# Nanobody recognition of Thioalkalivibrio LolB

A protein surface that mixes hydrocarbon with charged groups and exposed backbone poses a problem of balance: a partner must exclude water from the nonpolar parts while compensating the polar groups it buries. This site on the outer-membrane lipoprotein LolB from Thioalkalivibrio is such a surface, with tryptophans, leucines and acidic residues spread over strands, loops and a stretch of helix.

Target sequence: MRSMVTVMRGARRAALVLTVLTLAACAARPPAPVVEDAPDAFEAHRALVQRLDPWSLTGRLALDADGQQWHTNVRWRQSGEAFDIRLFGPFGRDAGHVQGDEHGAMLRSSDGERFAADDVDRLVADVLGWRLPVSGMRYWVTGLPAPGTPYRPQYDDAGRLARLEQSGWTVEFQRYRNSPAPALPDRLDLTYDDIRLRVLVDQWNVTP

Starting nanobody: EVQLVESGGGLVQAGGSLRLSCVASGITGGRFYMAWYRQPPGNERDWVATIFLWQTKYADSVKGRFTVSRDNAKNTLYLQMNSLEPEDTATYYCWDKASDIWGQGTLVTVSS

Folding the sequences together gives this model.
Amino acid sequence: MRSMVTVMRGARRAALVLTVLTLAACAARPPAPVVEDAPDAFEAHRALVQRLDPWSLTGRLALDADGQQWHTNVRWRQSGEAFDIRLFGPFGRDAGHVQGDEHGAMLRSSDGERFAADDVDRLVADVLGWRLPVSGMRYWVTGLPAPGTPYRPQYDDAGRLARLEQSGWTVEFQRYRNSPAPALPDRLDLTYDDIRLRVLVDQWNVTP
Amino acid sequence: EVQLVESGGGLVQAGGSLRLSCVASGITGGRFYMAWYRQPPGNERDWVATIFLWQTKYADSVKGRFTVSRDNAKNTLYLQMNSLEPEDTATYYCWDKASDIWGQGTLVTVSS
């Protein structure tokens, strides 16, 4: 491809014809799906957040689905692709444990039953009956879009995500913990159709 | 091939108690979200109780009288029904959300 540009600059031979055809084809392509340009402040913020590895959080989840509201406490540890998510009730009563990495995921129920799949979102859907976006949430809880999937962002005055549409979900970043830097979300509202998932982070544990 | 089989229904006098059982087989999930429904004669199916993780919820008409619980070693969901009233007369069904499978039902008749 480099030779096609060279033909335009000092030219020779048949490369000029290929360069012209290539330019015409490129000019005819429709624009990519809507992904608004990120402000410089967001790119600086993203760079800081991406270096937070490993991280963990403790907090609370509230699920509104099927006309019912459910809640649980959560402890989530993330290290690279590896994750460990524990759900529990008051006084530490175990409710479920989901763990995995890039090779697959396992769910252990409170009575010790084990379920496995090669994809955590499918595992959760098969076990709970809702398509909850666990693979995307790994990024969203830190204030970032998930990589490799189109998204539609809205940014606040500090250049951080305020709202994100990705993978059919709408994520509202309702509140950030602003200090110490970098800012991290501590309240998220996620919606898909009639499902609403609220995430309240009580404590972030990060190592810059 | 998930199957849910209810049992424990029968005839009971008002004020009495029954415990219903729902035995699951062919389980593909952890049975994290299960519910009891009932269908009174000639009426639509009504929600009775739900268990999700460690939480339970009840219809107003049964609160304080009914208790849902689970014995995971036996793969069985229970509905303990106390202080039964004639209005509790119905066919009782269990339901598993993940598989969207219903049991065949067990009849409860409460007489005065």
């Amino acid at each position: 491809m480099r030779s096609m540009v060279t033909v335009m600059r000092g030219a020779r031979r048949a490369a000029l014809v290929l360069t012209v055809l290539t330019l015409a084809a490129c000019a005819a392509r429709p624009p990519a799906p809507v992904v608004e340009d990120a402000p410089d402040a967001f790119e600086a913020h993203r760079a800081l957040v991406q270096r937070l590895d490993p991280w963990s959080l403790t907090g609370r989840l509230a699920l509104d689905a099927d006309g019912q509201q459910w809640h649980t406490n959560v402890r989530w540890r993330q290290s690279g692709e590896a994750f460990d998510i524990r759900l529990f009730g008051p006084f530490g009563r175990d409710a479920g444990h989901v763990q995995g990495d890039e090779h697959g995921a396992m769910l252990r129920s409170s009575d010790g039953e084990r379920f496995a799949a090669d994809d955590v979102d499918r595992l959760v859907a098969d076990v709970l009956g809702w398509r909850l976006p666990v693979s995307g949430m790994r990024y969203w809880v830190t204030g970032l879009p998930a990589p490799g999937t189109p998204y539609r962002p809205q940014y606040d005055d500090a250049g951080r995500l305020a709202r994100l549409e990705q993978s059919g979900w709408t994520v509202e970043f309702q509140r950030y913990r602003n200090s110490p830097a970098p800012a991290l979300p501590d309240r998220l509202d996620l919606t898909y159709d009639d499902i609403r998932l609220r995430v309240l982070v009580d404590q972030w544990n990060v190592t810059p | 091939e998930v199957q849910l089989v209810e049992s424990g229904g029968g005839l009971v006098q008002a004020g009495g108690s029954l415990r219903l059982s729902c035995v699951a087989s062919g389980i593909t999930g952890g049975r994290f979200y299960m519910a009891w429904y009932r269908q009174p004669p000639g009426n639509e199916r009504d929600w009775v109780a739900t268990i999700f993780l460690w939480q339970t919820k009840y219809a107003d008409s049964v609160k304080g009288r009914f208790t849902v619980s689970r014995d995971n070693a036996k793969n069985t969901l229970y509905l303990q029904m106390n202080s039964l009233e004639p209005e509790d007369t119905a066919t009782y069904y269990c339901w598993d959300k993940a598989s969207d499978i219903w049991g065949q039902g067990t009849l409860v008749t409460v007489s005065s």

All structures and outcomes here are computational predictions, untested by experiment. Residues are numbered sequentially along each chain, without an antibody numbering scheme. Every change is in the binder, and each design is compared with its parent, the best design up to that point.

1. The first design is W54Y+K97F. In CDR2, W54 lies against target H71, G89, P90 and A95; in CDR3, K97 forms a salt bridge with target D66 and touches G129 and W130. The result is a large predicted loss, and the starting design remains the parent. No reliable pose emerges. Shrinking the aromatic ring or removing the charge pair could each be responsible.

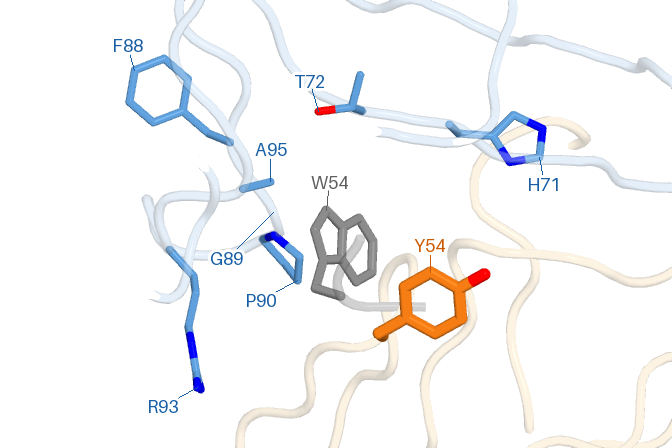
W54Y near target H71, G89, P90 and A95, with the old side chain in gray, the new one in orange and target residues in blue. Here and below, any dashes link polar atoms that lie close in one sampled model; a bond that most other predictions lack is treated as absent in the text.

2. F32I+Y33F alters neighbouring rings in CDR1. F32 rests on target L107, S109, V127 and L128, and Y33 on target W70 and W130. The pair is expected to reduce affinity and is dropped. The binder cannot be placed with confidence, so it is unclear whether the cost lies in the β-branched isoleucine, the missing tyrosine hydroxyl or both.

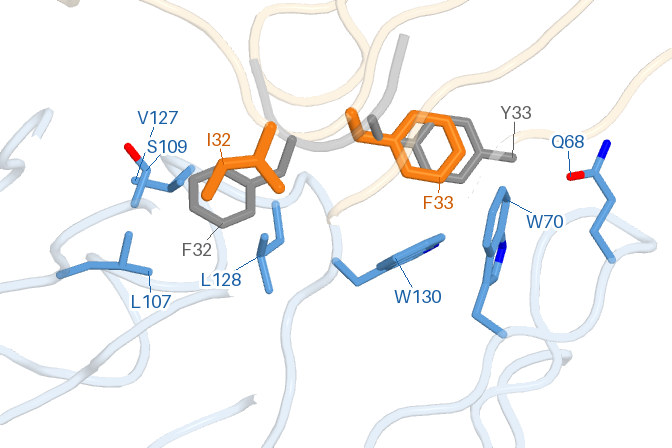
F32I+Y33F among target W70, L107, V127, L128 and W130.

3. K57N replaces a CDR2 lysine that hydrogen-bonds to the backbone of target Q69 and leans on W70. This change is predicted to be beneficial and enters the parent. Asparagine keeps both interactions and adds a hydrogen bond to target Q68, which binder T50 now also touches and hydrogen-bonds to. A short, neutral amide that can both donate and accept probably suits this polar strand better than a flexible cation.

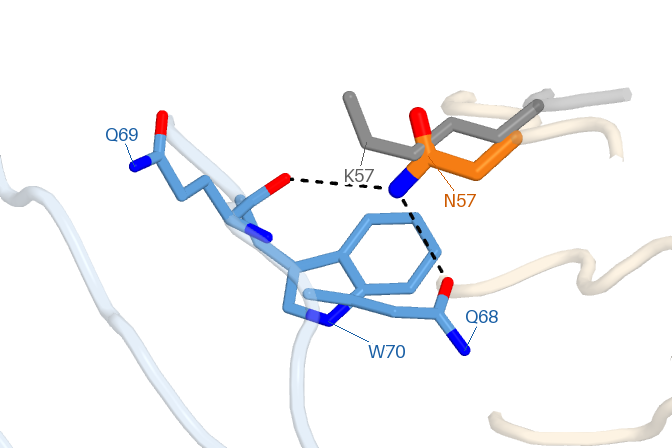
K57N beside target Q68, Q69 and W70.

4. In F32L+T56N, the original phenylalanine contacts target L107, S109, F115, V127 and L128, while the CDR2 threonine only grazes target W70. A large predicted gain follows, and both changes are carried forward. L32 retains target L107, F115 and V127, and N56 has no persistent partner. Binder G30 gains a main-chain hydrogen bond with target D126, and binder Y33 a hydrogen bond to target D66, although some CDR2 packing is lost. The smaller leucine may let CDR1 settle into better hydrogen-bonding geometry, but its contribution cannot be separated from that of T56N.

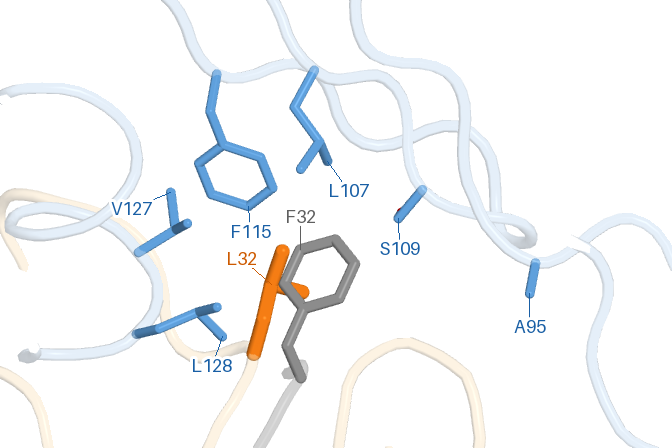
F32L with target L107, S109, F115, V127 and L128.

5. G29Y puts a ring on a CDR1 glycine that lightly brushes target F115 and D126. Affinity is expected to fall sharply, so the parent stands. The tyrosine lies against both residues and hydrogen-bonds to the backbone of target A116. Contacts shift elsewhere: some appear, but binder L32 loses target L107, and binder Y33 loses its packing with target D66 and L128. The added bulk may win local contacts at the expense of the way the whole loop sits.

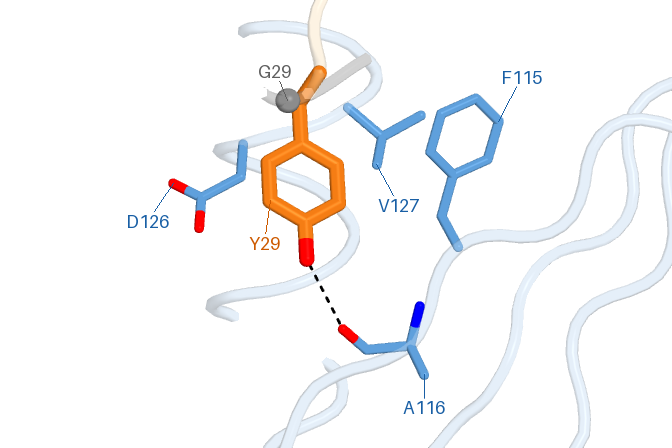
G29Y near target F115, A116, D126 and V127.

6. G29I+Y33A+F52W spans CDR1 and CDR2. G29 makes only glancing contact, whereas Y33 hydrogen-bonds to target D66 and, like F52, meets target W70, L128 and W130; F52 also reaches target L63. The combination is predicted to be strongly deleterious and is discarded. It yields no dependable structure of the complex. Removing one ring and enlarging the other plausibly disrupts a shared aromatic cluster, though replacing the glycine may also contribute.

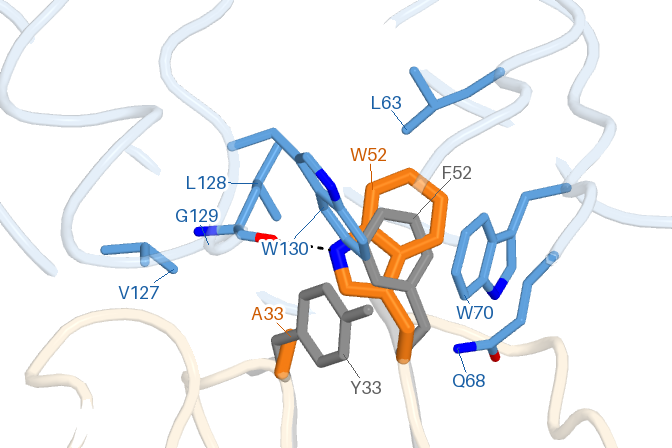
Y33A and F52W among target L63, W70, L128 and W130.

7. L32D exchanges leucine for a charged residue of similar shape at a position facing target L107, F115 and V127. The predicted loss is large, and leucine stays. Although the new pose is uncertain, the parent suggests a reason: a carboxylate here would have to shed water among side chains that offer no hydrogen bonds in return.

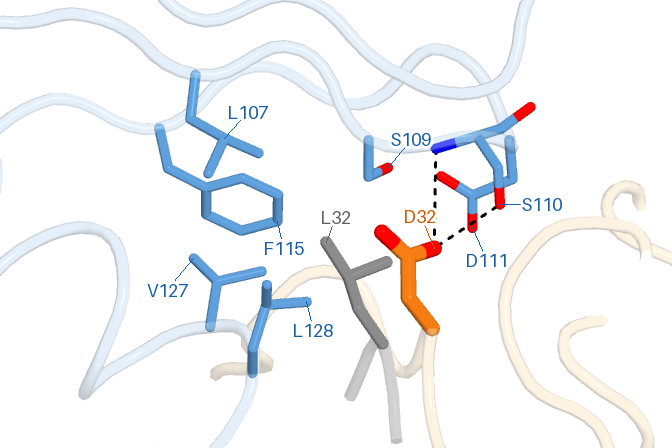
L32D with target L107, D111, F115 and V127.

8. G30L+L53F+A98P changes all three CDRs. G30 shares a backbone hydrogen bond with target D126, L53 touches target L107 and S109, and A98 skims target A125, D126, G129 and R131. Together the changes are expected to enhance affinity, and this design becomes the parent. F53 reaches across target L87, G96, V98 and L107, P98 lies along target D126 to G129, and L30 scarcely meets target F115. Binder L32 gains a backbone hydrogen bond with target V127, and framework R70 a salt bridge with target D111. Fuller nonpolar packing by the phenyl and proline rings is a likely explanation, although no change is tested alone.

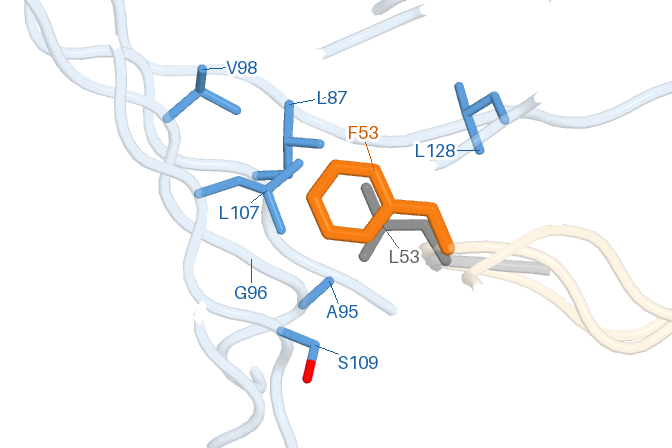
L53F among target L87, G96, V98 and L107.

9. The next design is L30F+Y33E+P98E. L30 is peripheral, Y33 links target D66 with W70, L128 and W130, and P98 covers the end of the target helix around V127. The outcome is a large predicted loss, leaving the parent unchanged. No convincing binding mode is found. The glutamates probably bring charge onto nonpolar surface and close to target D66 and D126, while the effect of L30F is unknown.

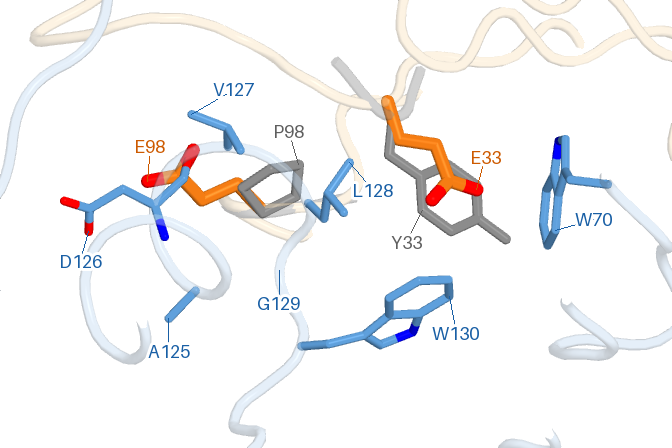
Y33E and P98E, laid onto the parent's pose, near target W70, D126, V127, L128 and W130.

10. L32D is now made in the current parent, where leucine contacts target L107, S109, F115 and V127 and pairs with the V127 backbone. The change is predicted to be strongly deleterious and is not kept. Aspartate instead hydrogen-bonds to target S110, close to the like charge of target D111. These bonds apparently cannot repay the lost packing and the repulsion, and the similar result in two parents supports a preference for hydrocarbon here.

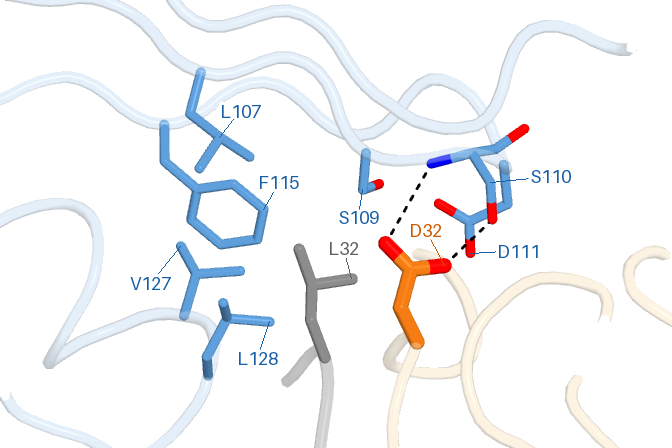
L32D near target L107, S110, D111 and V127.

11. W54T removes an indole that spans target L63, W70, H71, T72 and L87, at a position that also hydrogen-bonds to the H71 backbone. It is expected to reduce affinity greatly, and tryptophan is retained. Threonine touches only target A95. Binder F53 also loses target L87 and G96, and binder L32 its backbone bond to target V127, suggesting that the large ring helps to seat both loops.

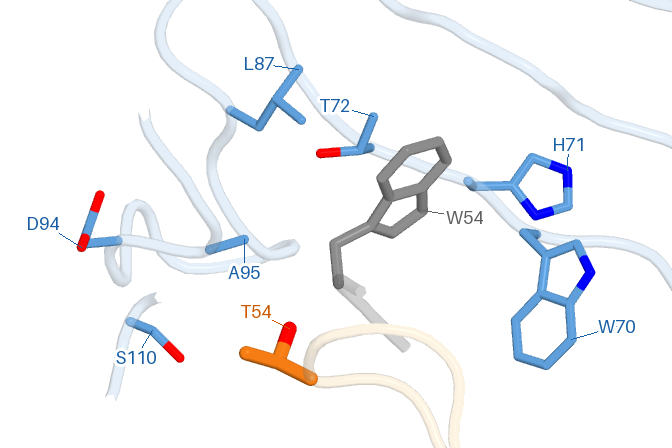
W54T with target W70, H71, T72, L87 and A95.

12. T28A trims a CDR1 residue with no lasting target contact. The change is predicted to be neutral, and the parent keeps threonine. Alanine likewise finds no partner, consistent with a position outside the interface.

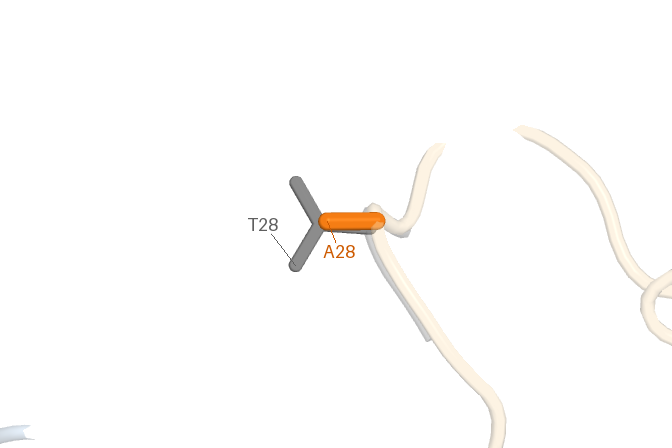
T28A, with no target residue close enough to be drawn.

13. R31I replaces a CDR1 arginine that hydrogen-bonds to the backbone of target D126. A large predicted loss results, so arginine remains. Isoleucine makes no stable contact, and the adjacent binder L32 loses both target S109 and its backbone bond to V127. Arginine may tether CDR1 to the end of the helix, where free carbonyls welcome a cationic donor.

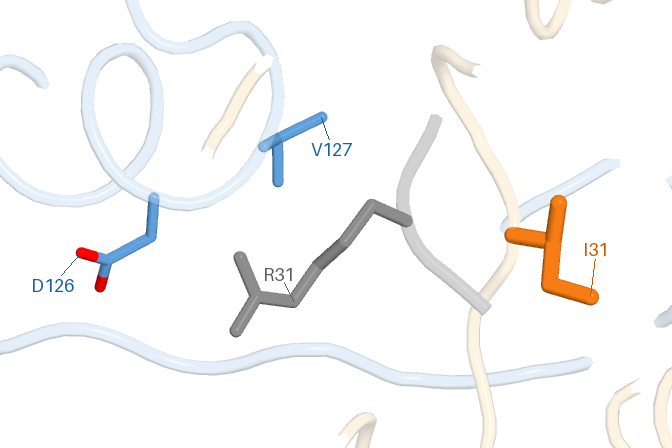
R31I beside target D126 and V127.

14. Y33R+F53L replaces two aromatic residues. Y33 hydrogen-bonds to target D66 while lying against W70, L128 and W130, and F53 covers target L87, G96, V98 and L107. The design is expected to reduce affinity markedly and is set aside. R33 forms a salt bridge with target D66 and bonds to the L128 backbone but gives up W70, while L53 reaches only target L107 and S109. The new charge pair seems insufficient to offset the aromatic packing lost across the two positions.

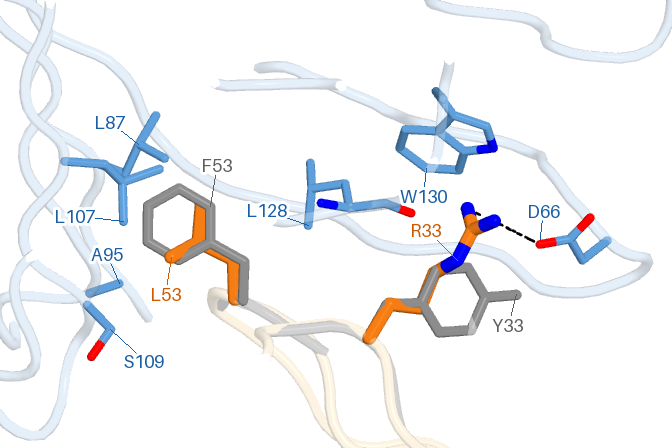
Y33R+F53L among target D66, L87, L107, L128 and W130.

15. G29Y+F53E changes a glycine that now just grazes target E113, along with the phenylalanine that sits on target L87, G96, V98 and L107. The pair is predicted to be deleterious and is not adopted. Y29 lies against target E113 and F115, while E53 leaves the hydrophobic patch for target A95 and S109 and hydrogen-bonds to S110. Uncovering that patch is a plausible cost, but G29Y is unfavorable alone in an earlier parent and may share the responsibility.

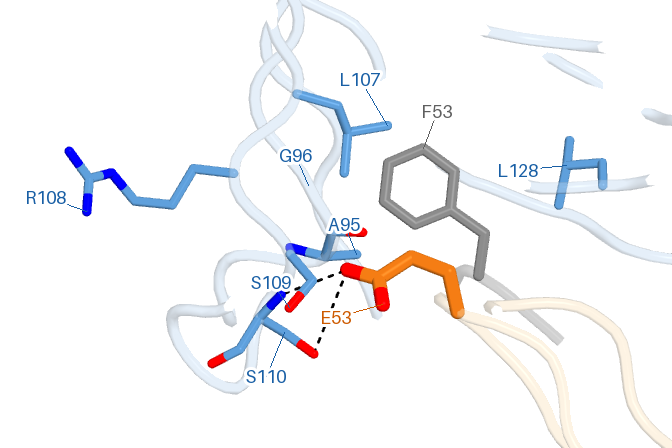
F53E near target A95, G96, L107, S109 and S110.

The best design overall is design 8, which carries G30L+F32L+L53F+T56N+K57N+A98P. It shows a large predicted gain over the start, with a confidently modelled interface.

Final sequence: EVQLVESGGGLVQAGGSLRLSCVASGITGLRLYMAWYRQPPGNERDWVATIFFWQNNYADSVKGRFTVSRDNAKNTLYLQMNSLEPEDTATYYCWDKPSDIWGQGTLVTVSS

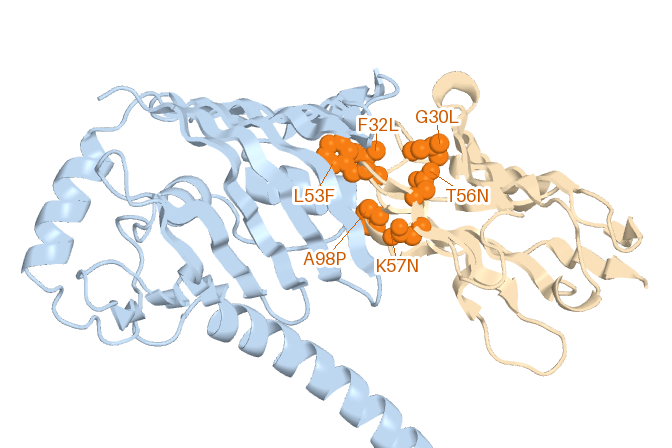
The final complex, with the target in pale blue, the binder in pale orange and side chains that differ from the start as orange spheres.

The predictions favor an aromatic core at this site. Binder Y33 and F52 surround target W70, L128 and W130, with Y33 also bonding to target D66, while binder F53 and W54 cover the strands around target L87. The evidence is most direct for W54, since the others change only in combination. A compact hydrophobic residue, leucine, suits binder position 32, and proline at binder position 98 fits against the helix end.

Around this core, the predictions favor well-placed hydrogen bonds: arginine at binder position 31 for the backbone of target D126, and asparagine at 57 for target Q68 and Q69. They argue against acidic residues on the nonpolar patches, most clearly at binder position 32, against shrinking the core rings, and against bulk at position 29. In these models, an added hydrogen bond or salt bridge is a poor trade when it displaces the core packing.